# Design review: an antibody Fv against a DUF7674 domain-containing protein

The starting design was an antibody Fv that sat across a largely helical face of a DUF7674 domain-containing protein from Pseudomonadota.

Starting design: VH: EVQLVQSGAEVKKPGSSVKVSCKASGYTFTDHNMHWVRQAPGQGLEWIGYIDPESGKTKYAQKFQGRVTLTSDKSTSTAYMELSSLRSEDTAVYYCARQEQPFYSFDVWGQGTTVTVSS VL: DIQMTQSPSSLSASVGDRVTITCRASEHIFYRLSWYQQKPGKVPKLLIYNLNTPQEGVPSRFSGSGSGTDFTLTISSLQPEDVATYYCQHARKYRSTFGQGTRLEIK

Target sequence: MSTNHQDDLLAELVKIFPEFRAVWEEENEDEEFRSSSLHSVYMSFLPFVAVAHPTQKQWQLLADHLSEAVASGADRENAADTCFLEHLHQVRLNKILRPLLSKAALAYVRV

This is the structural model for those sequences.
Amino acid sequence: MSTNHQDDLLAELVKIFPEFRAVWEEENEDEEFRSSSLHSVYMSFLPFVAVAHPTQKQWQLLADHLSEAVASGADRENAADTCFLEHLHQVRLNKILRPLLSKAALAYVRV
Amino acid sequence: EVQLVQSGAEVKKPGSSVKVSCKASGYTFTDHNMHWVRQAPGQGLEWIGYIDPESGKTKYAQKFQGRVTLTSDKSTSTAYMELSSLRSEDTAVYYCARQEQPFYSFDVWGQGTTVTVSS
Amino acid sequence: DIQMTQSPSSLSASVGDRVTITCRASEHIFYRLSWYQQKPGKVPKLLIYNLNTPQEGVPSRFSGSGSGTDFTLTISSLQPEDVATYYCQHARKYRSTFGQGTRLEIK
Repeated sequence: MSTNHQDDLLAELVKIFPEFRAVWEEENEDEEFRSSSLHSVYMSFLPFVAVAHPTQKQWQLLADHLSEAVASGADRENAADTCFLEHLHQVRLNKILRPLLSKAALAYVRV
Repeated sequence: EVQLVQSGAEVKKPGSSVKVSCKASGYTFTDHNMHWVRQAPGQGLEWIGYIDPESGKTKYAQKFQGRVTLTSDKSTSTAYMELSSLRSEDTAVYYCARQEQPFYSFDVWGQGTTVTVSS
Repeated sequence: DIQMTQSPSSLSASVGDRVTITCRASEHIFYRLSWYQQKPGKVPKLLIYNLNTPQEGVPSRFSGSGSGTDFTLTISSLQPEDVATYYCQHARKYRSTFGQGTRLEIK
């Protein structure tokens, strides 16, 4: 797991949702407990999206991002699955995102 | 079924120590942080600290720093809280609670362990 | 340290009433605010997490709202089984802060 990949993922999500940067910085303020994983970015991001009231364009851009992460395989796919897609039902976002996702990404979303 | 089962009630004298256990079952013990919370009679919930069972990393509320030690044993899926230099105001019910990710709420609680400190 | 202050400390209401309990943070916090219900003689139970998401099995009369420093738990139509003490929590990965609790009784 590379810290350079975490910065890339963070930048991708902030481009879609600029307000997420402040949330990420607050949650990672304590350097003693900071994680460098891709998983930690999605762990902070999902709860934020659940209260962010995304526009339809933001939903489509997010779905495209998740579909591409799954298509990329390996660490990107694993993080997108285990820390985002599998948890969508817990915040009732599965209904909104399911019709926008690729078939491969959809396979990770619980009904 | 996810469960947290705590050790039984303790009666202790001032100045002594107590160690409470919390045995987890029904989930992968190392995937979730374990938090400890106490509740004095008639009072509210008070956070004590947490442990990451994977790494052993801990953080304690300032009030308890220096008196509390949180540990865990991966092989038995058991978390422990030890509180030393007991005083009468430490009389409380002590809970372990599992932290759910990614929301950090406490979704499963132990049944509580009553610790009574009296002379 | 961030303090969470609930109000009122206690209240009595009638069955069917709309009940509102507030929780104020001493500093701006984001949305990681949870609510717990503790019935007499029972362990605390998670009610609402991530500001406004009800835990599975929680009746629809319970809802959460708020932002920044001011947060609210609402019971739209009070039922007899809702007699409990309610706690808000600022939920962080490595730390937790509870409000002092609000005791709710039926008139």

Residues are numbered sequentially along each chain, not by an antibody scheme. Light-chain Y31, N50 and L51, with heavy-chain P102 and F103, covered a nonpolar patch around target P47, F48 and V51. Light-chain F30 and R32 lay beside target E26 and E27, while CDR-H2 and light-chain Y94 met the target loop carrying D30, E32 and F33. All structures and binding outcomes here were computed, and none was measured.

## 1. Light-chain F30R

The first variant replaced light-chain F30 in CDR-L1, which rested against target A22, V23 and E26. Due to F30R, the predicted interaction was reinforced, and this variant became the baseline. The arginine gave up target A22, kept V23 and formed a salt bridge with E26. A positive charge probably suited this acidic edge better than a ring did.

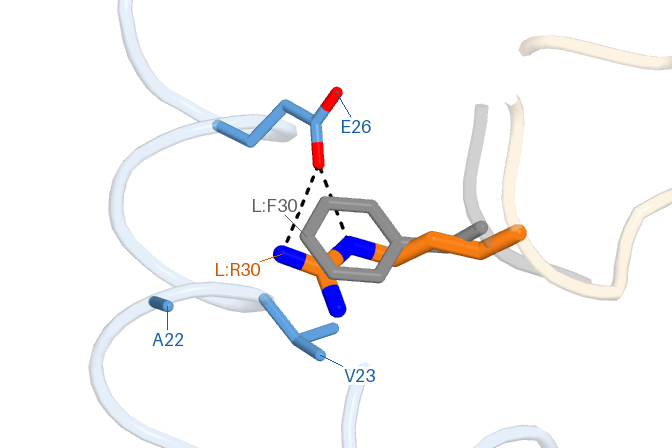
Light-chain F30R is shown with target A22, V23 and E26, the old side chain in gray, the new one in orange and target residues in blue. Dashes in these pictures mark polar contacts in a single prediction; the text counts only contacts that most of the models share.

## 2. Light-chain N50D

Light-chain N50 in CDR-L2 lay against target P47 and hydrogen-bonded to its backbone. With N50D, the complex was predicted to form far less readily, so the baseline stood. No reliable pose emerged. A plausible cause is that aspartate cannot donate a hydrogen bond to a backbone carbonyl and brings a charge to a nonpolar surface.

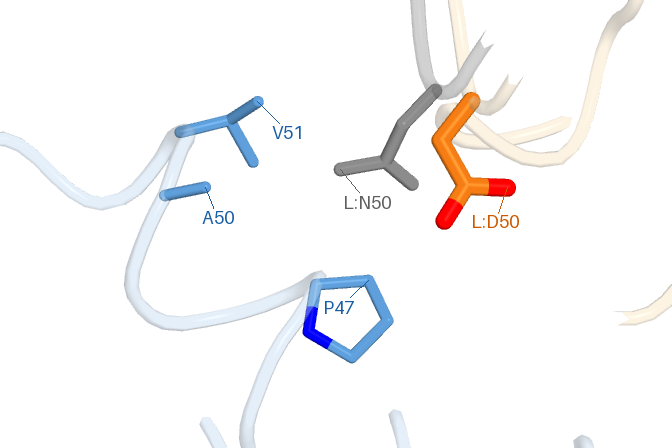
Light-chain N50D is shown with target P47, A50 and V51.

## 3. Light-chain R32L + Y94L

Light-chain R32 formed a salt bridge with target E27 and touched P47, while light-chain Y94 lay on target F33 and bonded to its backbone. With both replacements made, the Fv was expected to bind worse, and neither was kept.

Light-chain L32 found no stable partner, and L94 touched target D30 and F33. Heavy-chain K59 lost its salt bridge to target D30, heavy-chain P102 shifted from target P47 to L46, and heavy-chain Y104 reached target E27. The lost charge pairs may explain the decline, but neither replacement was isolated.

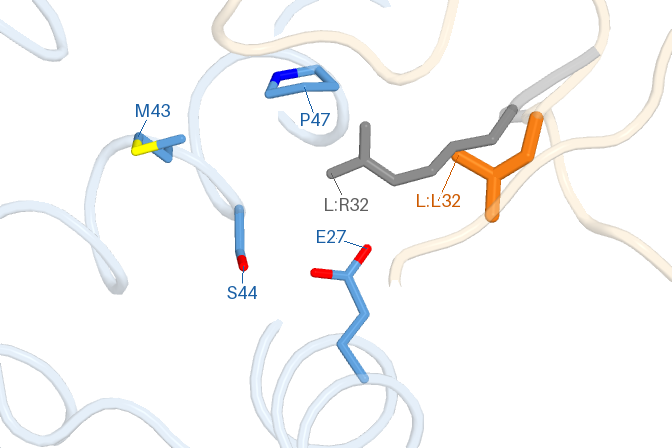
Light-chain R32L is shown with target E27, M43, S44 and P47.

## 4. Light-chain L51W

Light-chain L51 in CDR-L2 made a nonpolar contact with target V51. In predicted binding, L51W left the Fv far inferior to the baseline, and leucine stayed. The variant could not be placed on the target with confidence. The indole may simply have been too bulky for this spot.

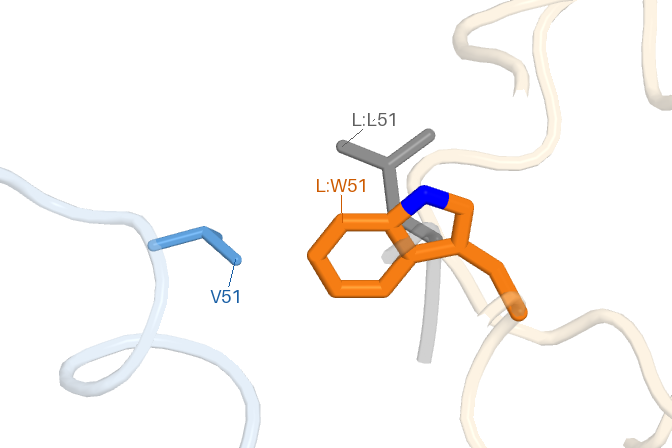
Light-chain L51W is shown with target V51.

## 5. Heavy-chain Y50L

Heavy-chain Y50 in CDR-H2 leaned on target F33. Swapping in leucine left an about equally good predicted binder, and the baseline was retained. The leucine made no lasting target contact, and light-chain R32 lost some packing against target E27. The tyrosine seemed dispensable, perhaps because other side chains still surrounded target F33.

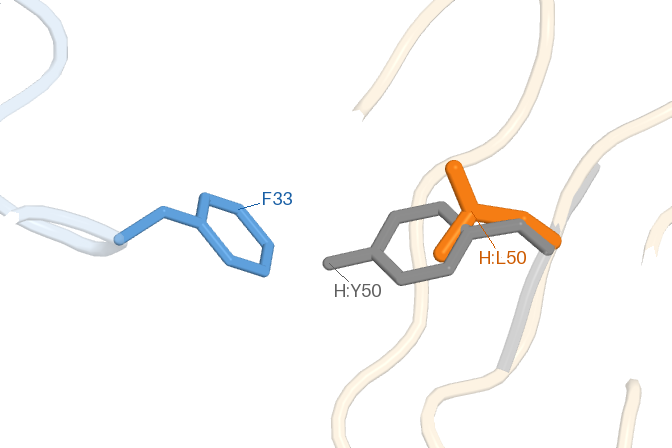
Heavy-chain Y50L is shown with target F33.

## 6. Light-chain Y31F

In the baseline, light-chain Y31 in CDR-L1 sat on target P47, F48 and V51. Computationally, the Fv carrying Y31F bound more favorably, and it became the new baseline. Phenylalanine kept those contacts and also reached target V23. Light-chain R32 traded packing on target E27 for a hydrogen bond to the M43 backbone. Removing the hydroxyl probably let the ring settle into the nonpolar patch without burying a polar group.

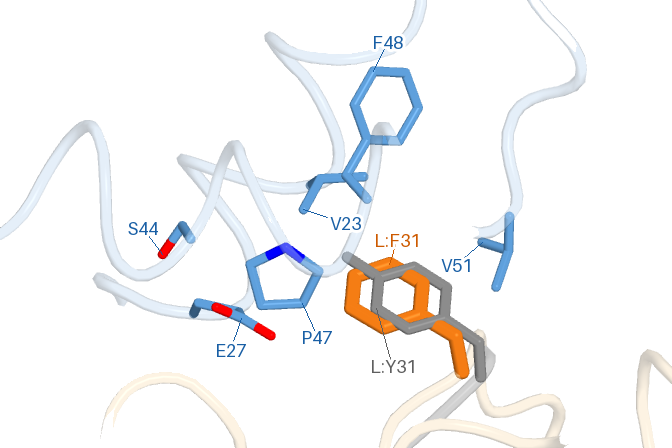
Light-chain Y31F is shown with target V23, P47, F48 and V51.

## 7. Light-chain F31R

This variant put arginine in place of light-chain F31, which touched target V23, P47, F48 and V51. Due to F31R, the modelled interaction was severely undermined, and phenylalanine stayed. There was no trustworthy pose to inspect, but burying a charge among these hydrophobic residues would likely be costly.

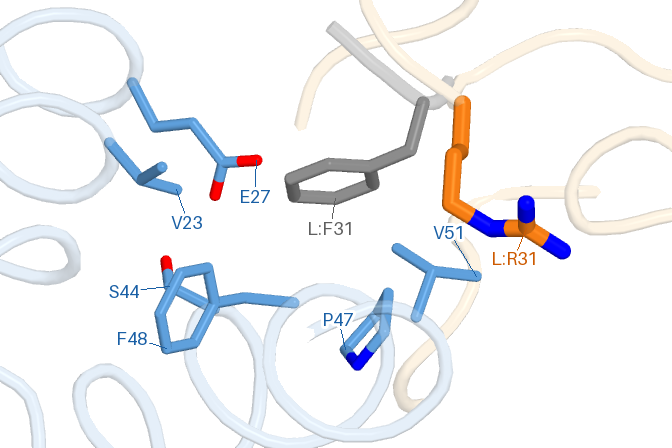
Light-chain F31R is shown with target V23, P47, F48 and V51.

## 8. Light-chain R92G

Light-chain R92 in CDR-L3 only grazed target E29. With R92G, the complex was predicted to form less readily, and the replacement was dropped. Glycine made no consistent contact. So faint an original contact hardly explains the result, though a loss of longer-range attraction to the acidic surface, or a more flexible loop, could have contributed.

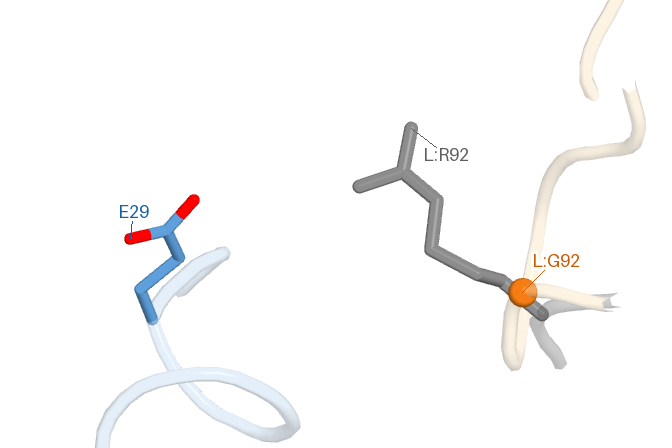
Light-chain R92G is shown with target E29.

## 9. Light-chain P54L

Light-chain P54 in CDR-L2 rested against target R92. In predicted binding, P54L put the Fv on par with the baseline, which was kept. The leucine did not steadily engage the target, suggesting that this peripheral contact contributed little.

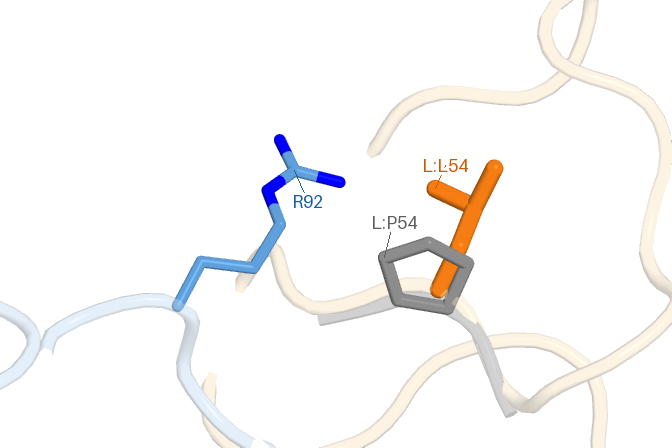
Light-chain P54L is shown with target R92.

## 10. Light-chain Y94T

At this stage, light-chain Y94 in CDR-L3 simply lay against target F33. Swapping in threonine left predicted binding about as strong, and the baseline did not change. Threonine still touched target F33, so an aromatic ring was apparently unnecessary here.

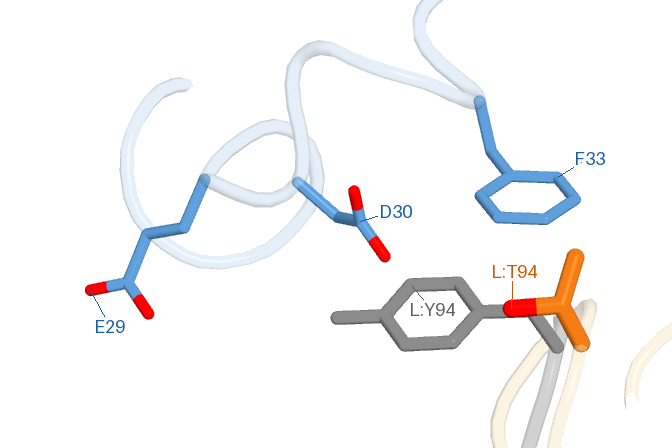
Light-chain Y94T is shown with target E29, D30 and F33.

## 11. Light-chain R30Y + R32Y

Light-chain R30 paired with target E26 and touched V23. Light-chain R32 paired with target E27, bonded to the M43 backbone and touched P47. Computationally, the Fv carrying both tyrosines bound far less favorably than the baseline, and the arginines stayed.

Light-chain Y30 lay against target E26, and Y32 touched and hydrogen-bonded to target E27. Heavy-chain Y104 also reached target E27, and light-chain R92 met target E26. These contacts apparently could not substitute for the salt bridges, although each replacement's share of the loss remained unknown.

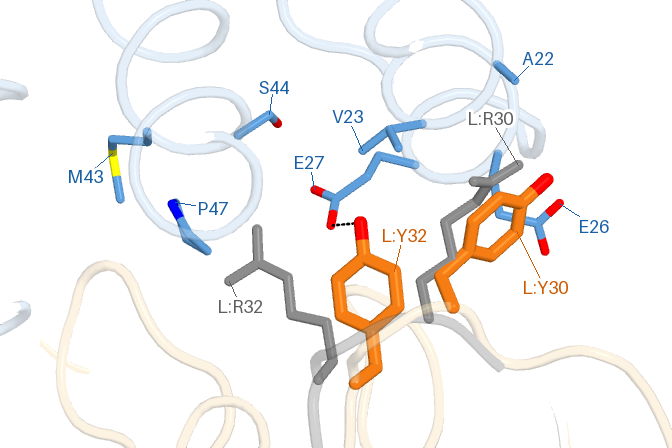
Light-chain R30Y + R32Y is shown with target V23, E26, E27, M43 and P47.

## 12. Heavy-chain K57L + light-chain Y94L

Heavy-chain K57 in CDR-H2 hydrogen-bonded to the backbone of target E32 and, like light-chain Y94, touched target F33. With leucine at both positions, the Fv was expected to bind worse, and the pair was discarded.

Both leucines touched target F33, but the bond to E32 was gone. Light-chain L94 again met target D30, and light-chain R32 regained packing on target E27. The missing hydrogen bond or a greasy side chain beside an aspartate could have been responsible. Y94L was never tried alone.

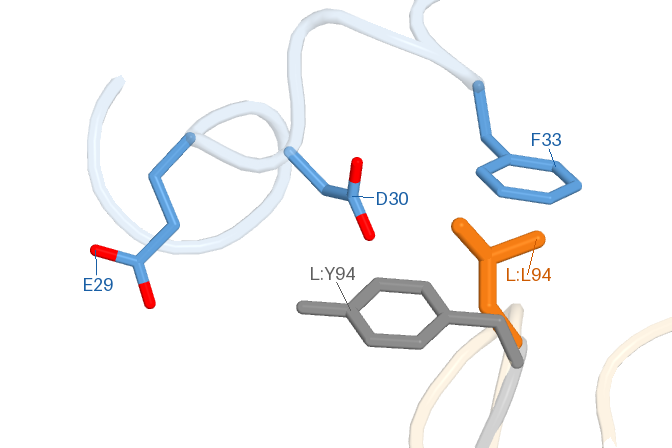
Light-chain Y94L is shown with target E29, D30 and F33.

## 13. Light-chain F31D

Aspartate replaced light-chain F31, the ring lying across target V23, P47, F48 and V51. Due to F31D, the predicted interaction was greatly weakened, and the baseline held. The aspartate touched target P47 and F48 and bonded to the F48 backbone, but lost V23 and V51. Heavy-chain Y104 gained a hydrogen bond to target E27. The new bonds probably could not repay the lost nonpolar coverage and the cost of stripping water from a carboxylate.

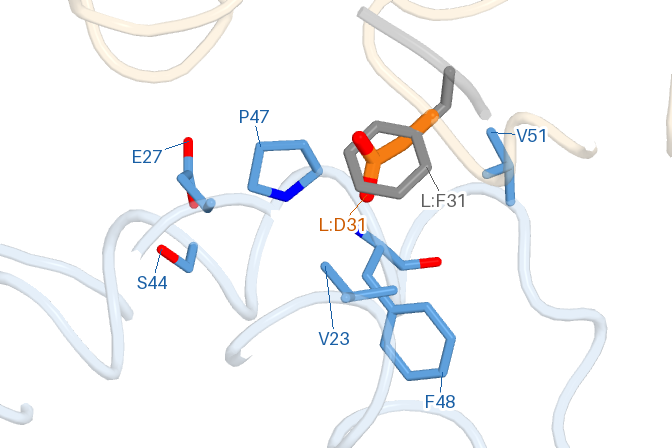
Light-chain F31D is shown with target V23, P47, F48 and V51.

## 14. Light-chain F31A + Y94S

This variant shortened both light-chain F31, on the nonpolar patch, and light-chain Y94, on target F33. After these replacements, the complex was predicted to form far less readily, and neither was carried forward.

Light-chain A31 reached only target P47, while S94 still touched target F33. Light-chain R92 gained a salt bridge to target E29, and light-chain K93 a hydrogen bond to target N28. Since position 94 had tolerated threonine, losing the ring at 31 was the likelier cause, though it was not isolated.

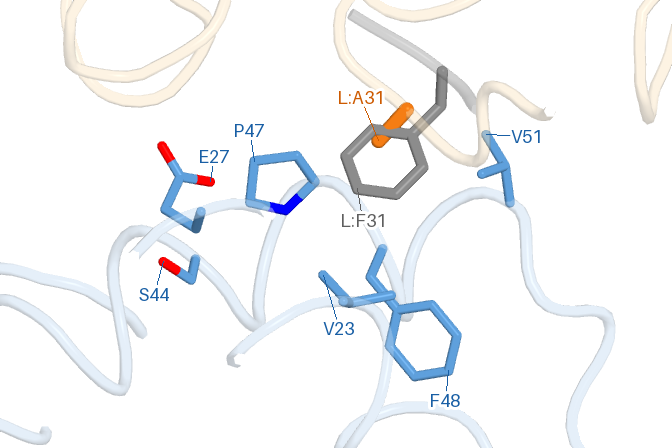
Light-chain F31A is shown with target V23, P47, F48 and V51.

## 15. Heavy-chain E100D + P102I

In CDR-H3, heavy-chain E100 hydrogen-bonded to target Q90, and heavy-chain P102 touched target M43, P47 and H87. In predicted binding, E100D + P102I made the Fv superior to the baseline, and both replacements were adopted.

The shorter aspartate only brushed target Q90. Isoleucine kept target P47 and H87 and exchanged M43 for C83, while light-chain R32 lost its bond to target M43. A better hydrophobic fit may have outweighed the lost hydrogen bonds, or the loop may have shifted favorably. The gain could be credited only to the pair.

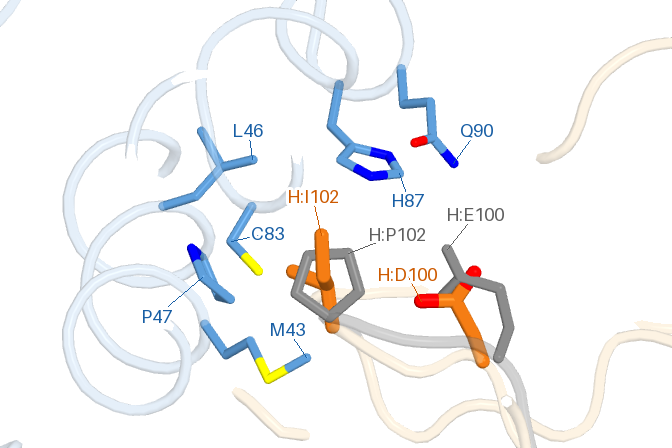
Heavy-chain E100D + P102I is shown with target M43, P47, C83, H87 and Q90.

## 16. Light-chain Y49W

Light-chain Y49, a framework residue, hydrogen-bonded to the backbone of target Q90. Swapping in tryptophan left a similarly good predicted binder, and tyrosine was retained. The indole lay against target Q90 and V91, and heavy-chain I102 picked up target M43. The added packing may have roughly offset the lost bond.

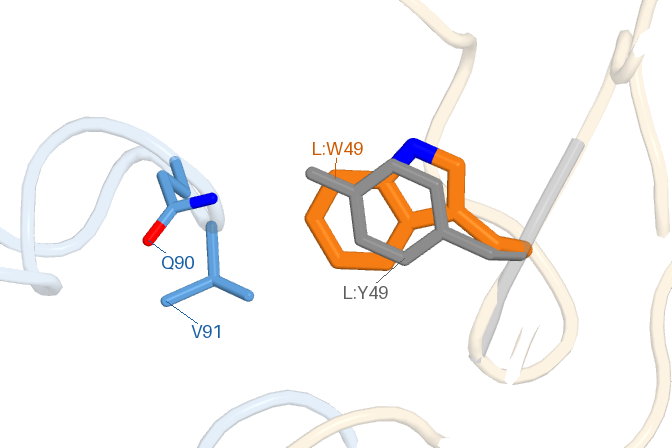
Light-chain Y49W is shown with target Q90 and V91.

## 17. Light-chain L33F

Light-chain L33 in CDR-L1 had no persistent contact with the target. Computationally, the Fv carrying L33F bound comparably to the baseline, and the replacement was not kept. Phenylalanine also stayed off the target, although light-chain R30 gained packing against target E26. The position probably lay too far from the interface to matter much.

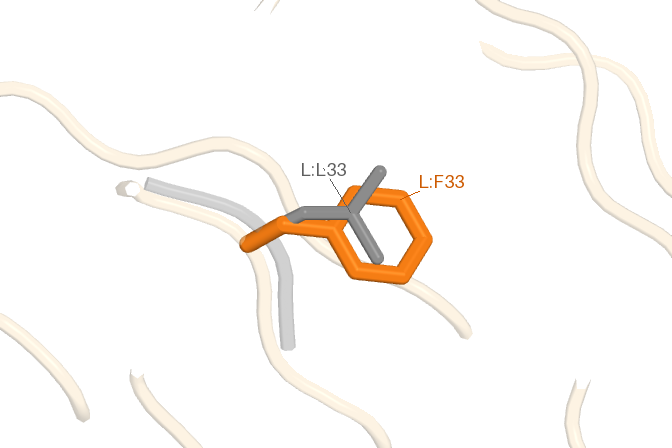
Light-chain L33F is shown with no target residue near enough to draw.

## The final design

The best design carried light-chain F30R + Y31F and heavy-chain E100D + P102I. It was predicted to bind far better than the starting design, and its interface was modelled with confidence. In that complex, light-chain R92 formed a salt bridge with target E29.

Final design: VH: EVQLVQSGAEVKKPGSSVKVSCKASGYTFTDHNMHWVRQAPGQGLEWIGYIDPESGKTKYAQKFQGRVTLTSDKSTSTAYMELSSLRSEDTAVYYCARQDQIFYSFDVWGQGTTVTVSS VL: DIQMTQSPSSLSASVGDRVTITCRASEHIRFRLSWYQQKPGKVPKLLIYNLNTPQEGVPSRFSGSGSGTDFTLTISSLQPEDVATYYCQHARKYRSTFGQGTRLEIK

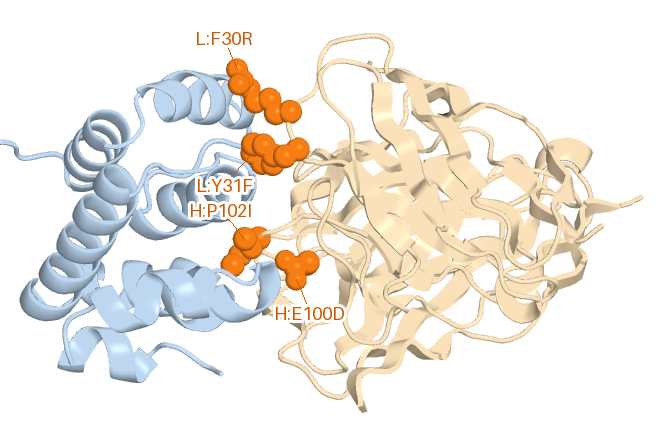
The whole final complex is shown with the target in pale blue, the binder in pale orange and side chains that differ from the start as orange spheres.

## What this target wants from a binder

The predictions favored a nonpolar ring at light-chain position 31, covering target V23, P47, F48 and V51. Phenylalanine outperformed tyrosine, while either charge fared far worse, as did the variant containing alanine. Nearby, they favored the neutral hydrogen-bond donor N50 over aspartate, and the moderately sized L51 over tryptophan, both on the light chain.

Along the acidic edge of target E26, E27 and E29, the predictions favored arginine at light-chain positions 30, 32 and 92, and every variant that removed any of these arginines lost ground. In CDR-H3, they favored heavy-chain D100 together with I102, the latter against target P47, C83 and H87. Heavy-chain F103 and K59 also contacted the target in the final complex, but were never varied.

The periphery was more forgiving: heavy-chain Y50 and light-chain Y49, P54 and Y94 each accepted a replacement with little predicted change. Light-chain Y94L and heavy-chain K57L warrant caution, having appeared only in pairs that fared worse. Above all, the predictions argued against placing charge or excess bulk on the nonpolar patch, and against removing positive charge from beside the target's glutamates.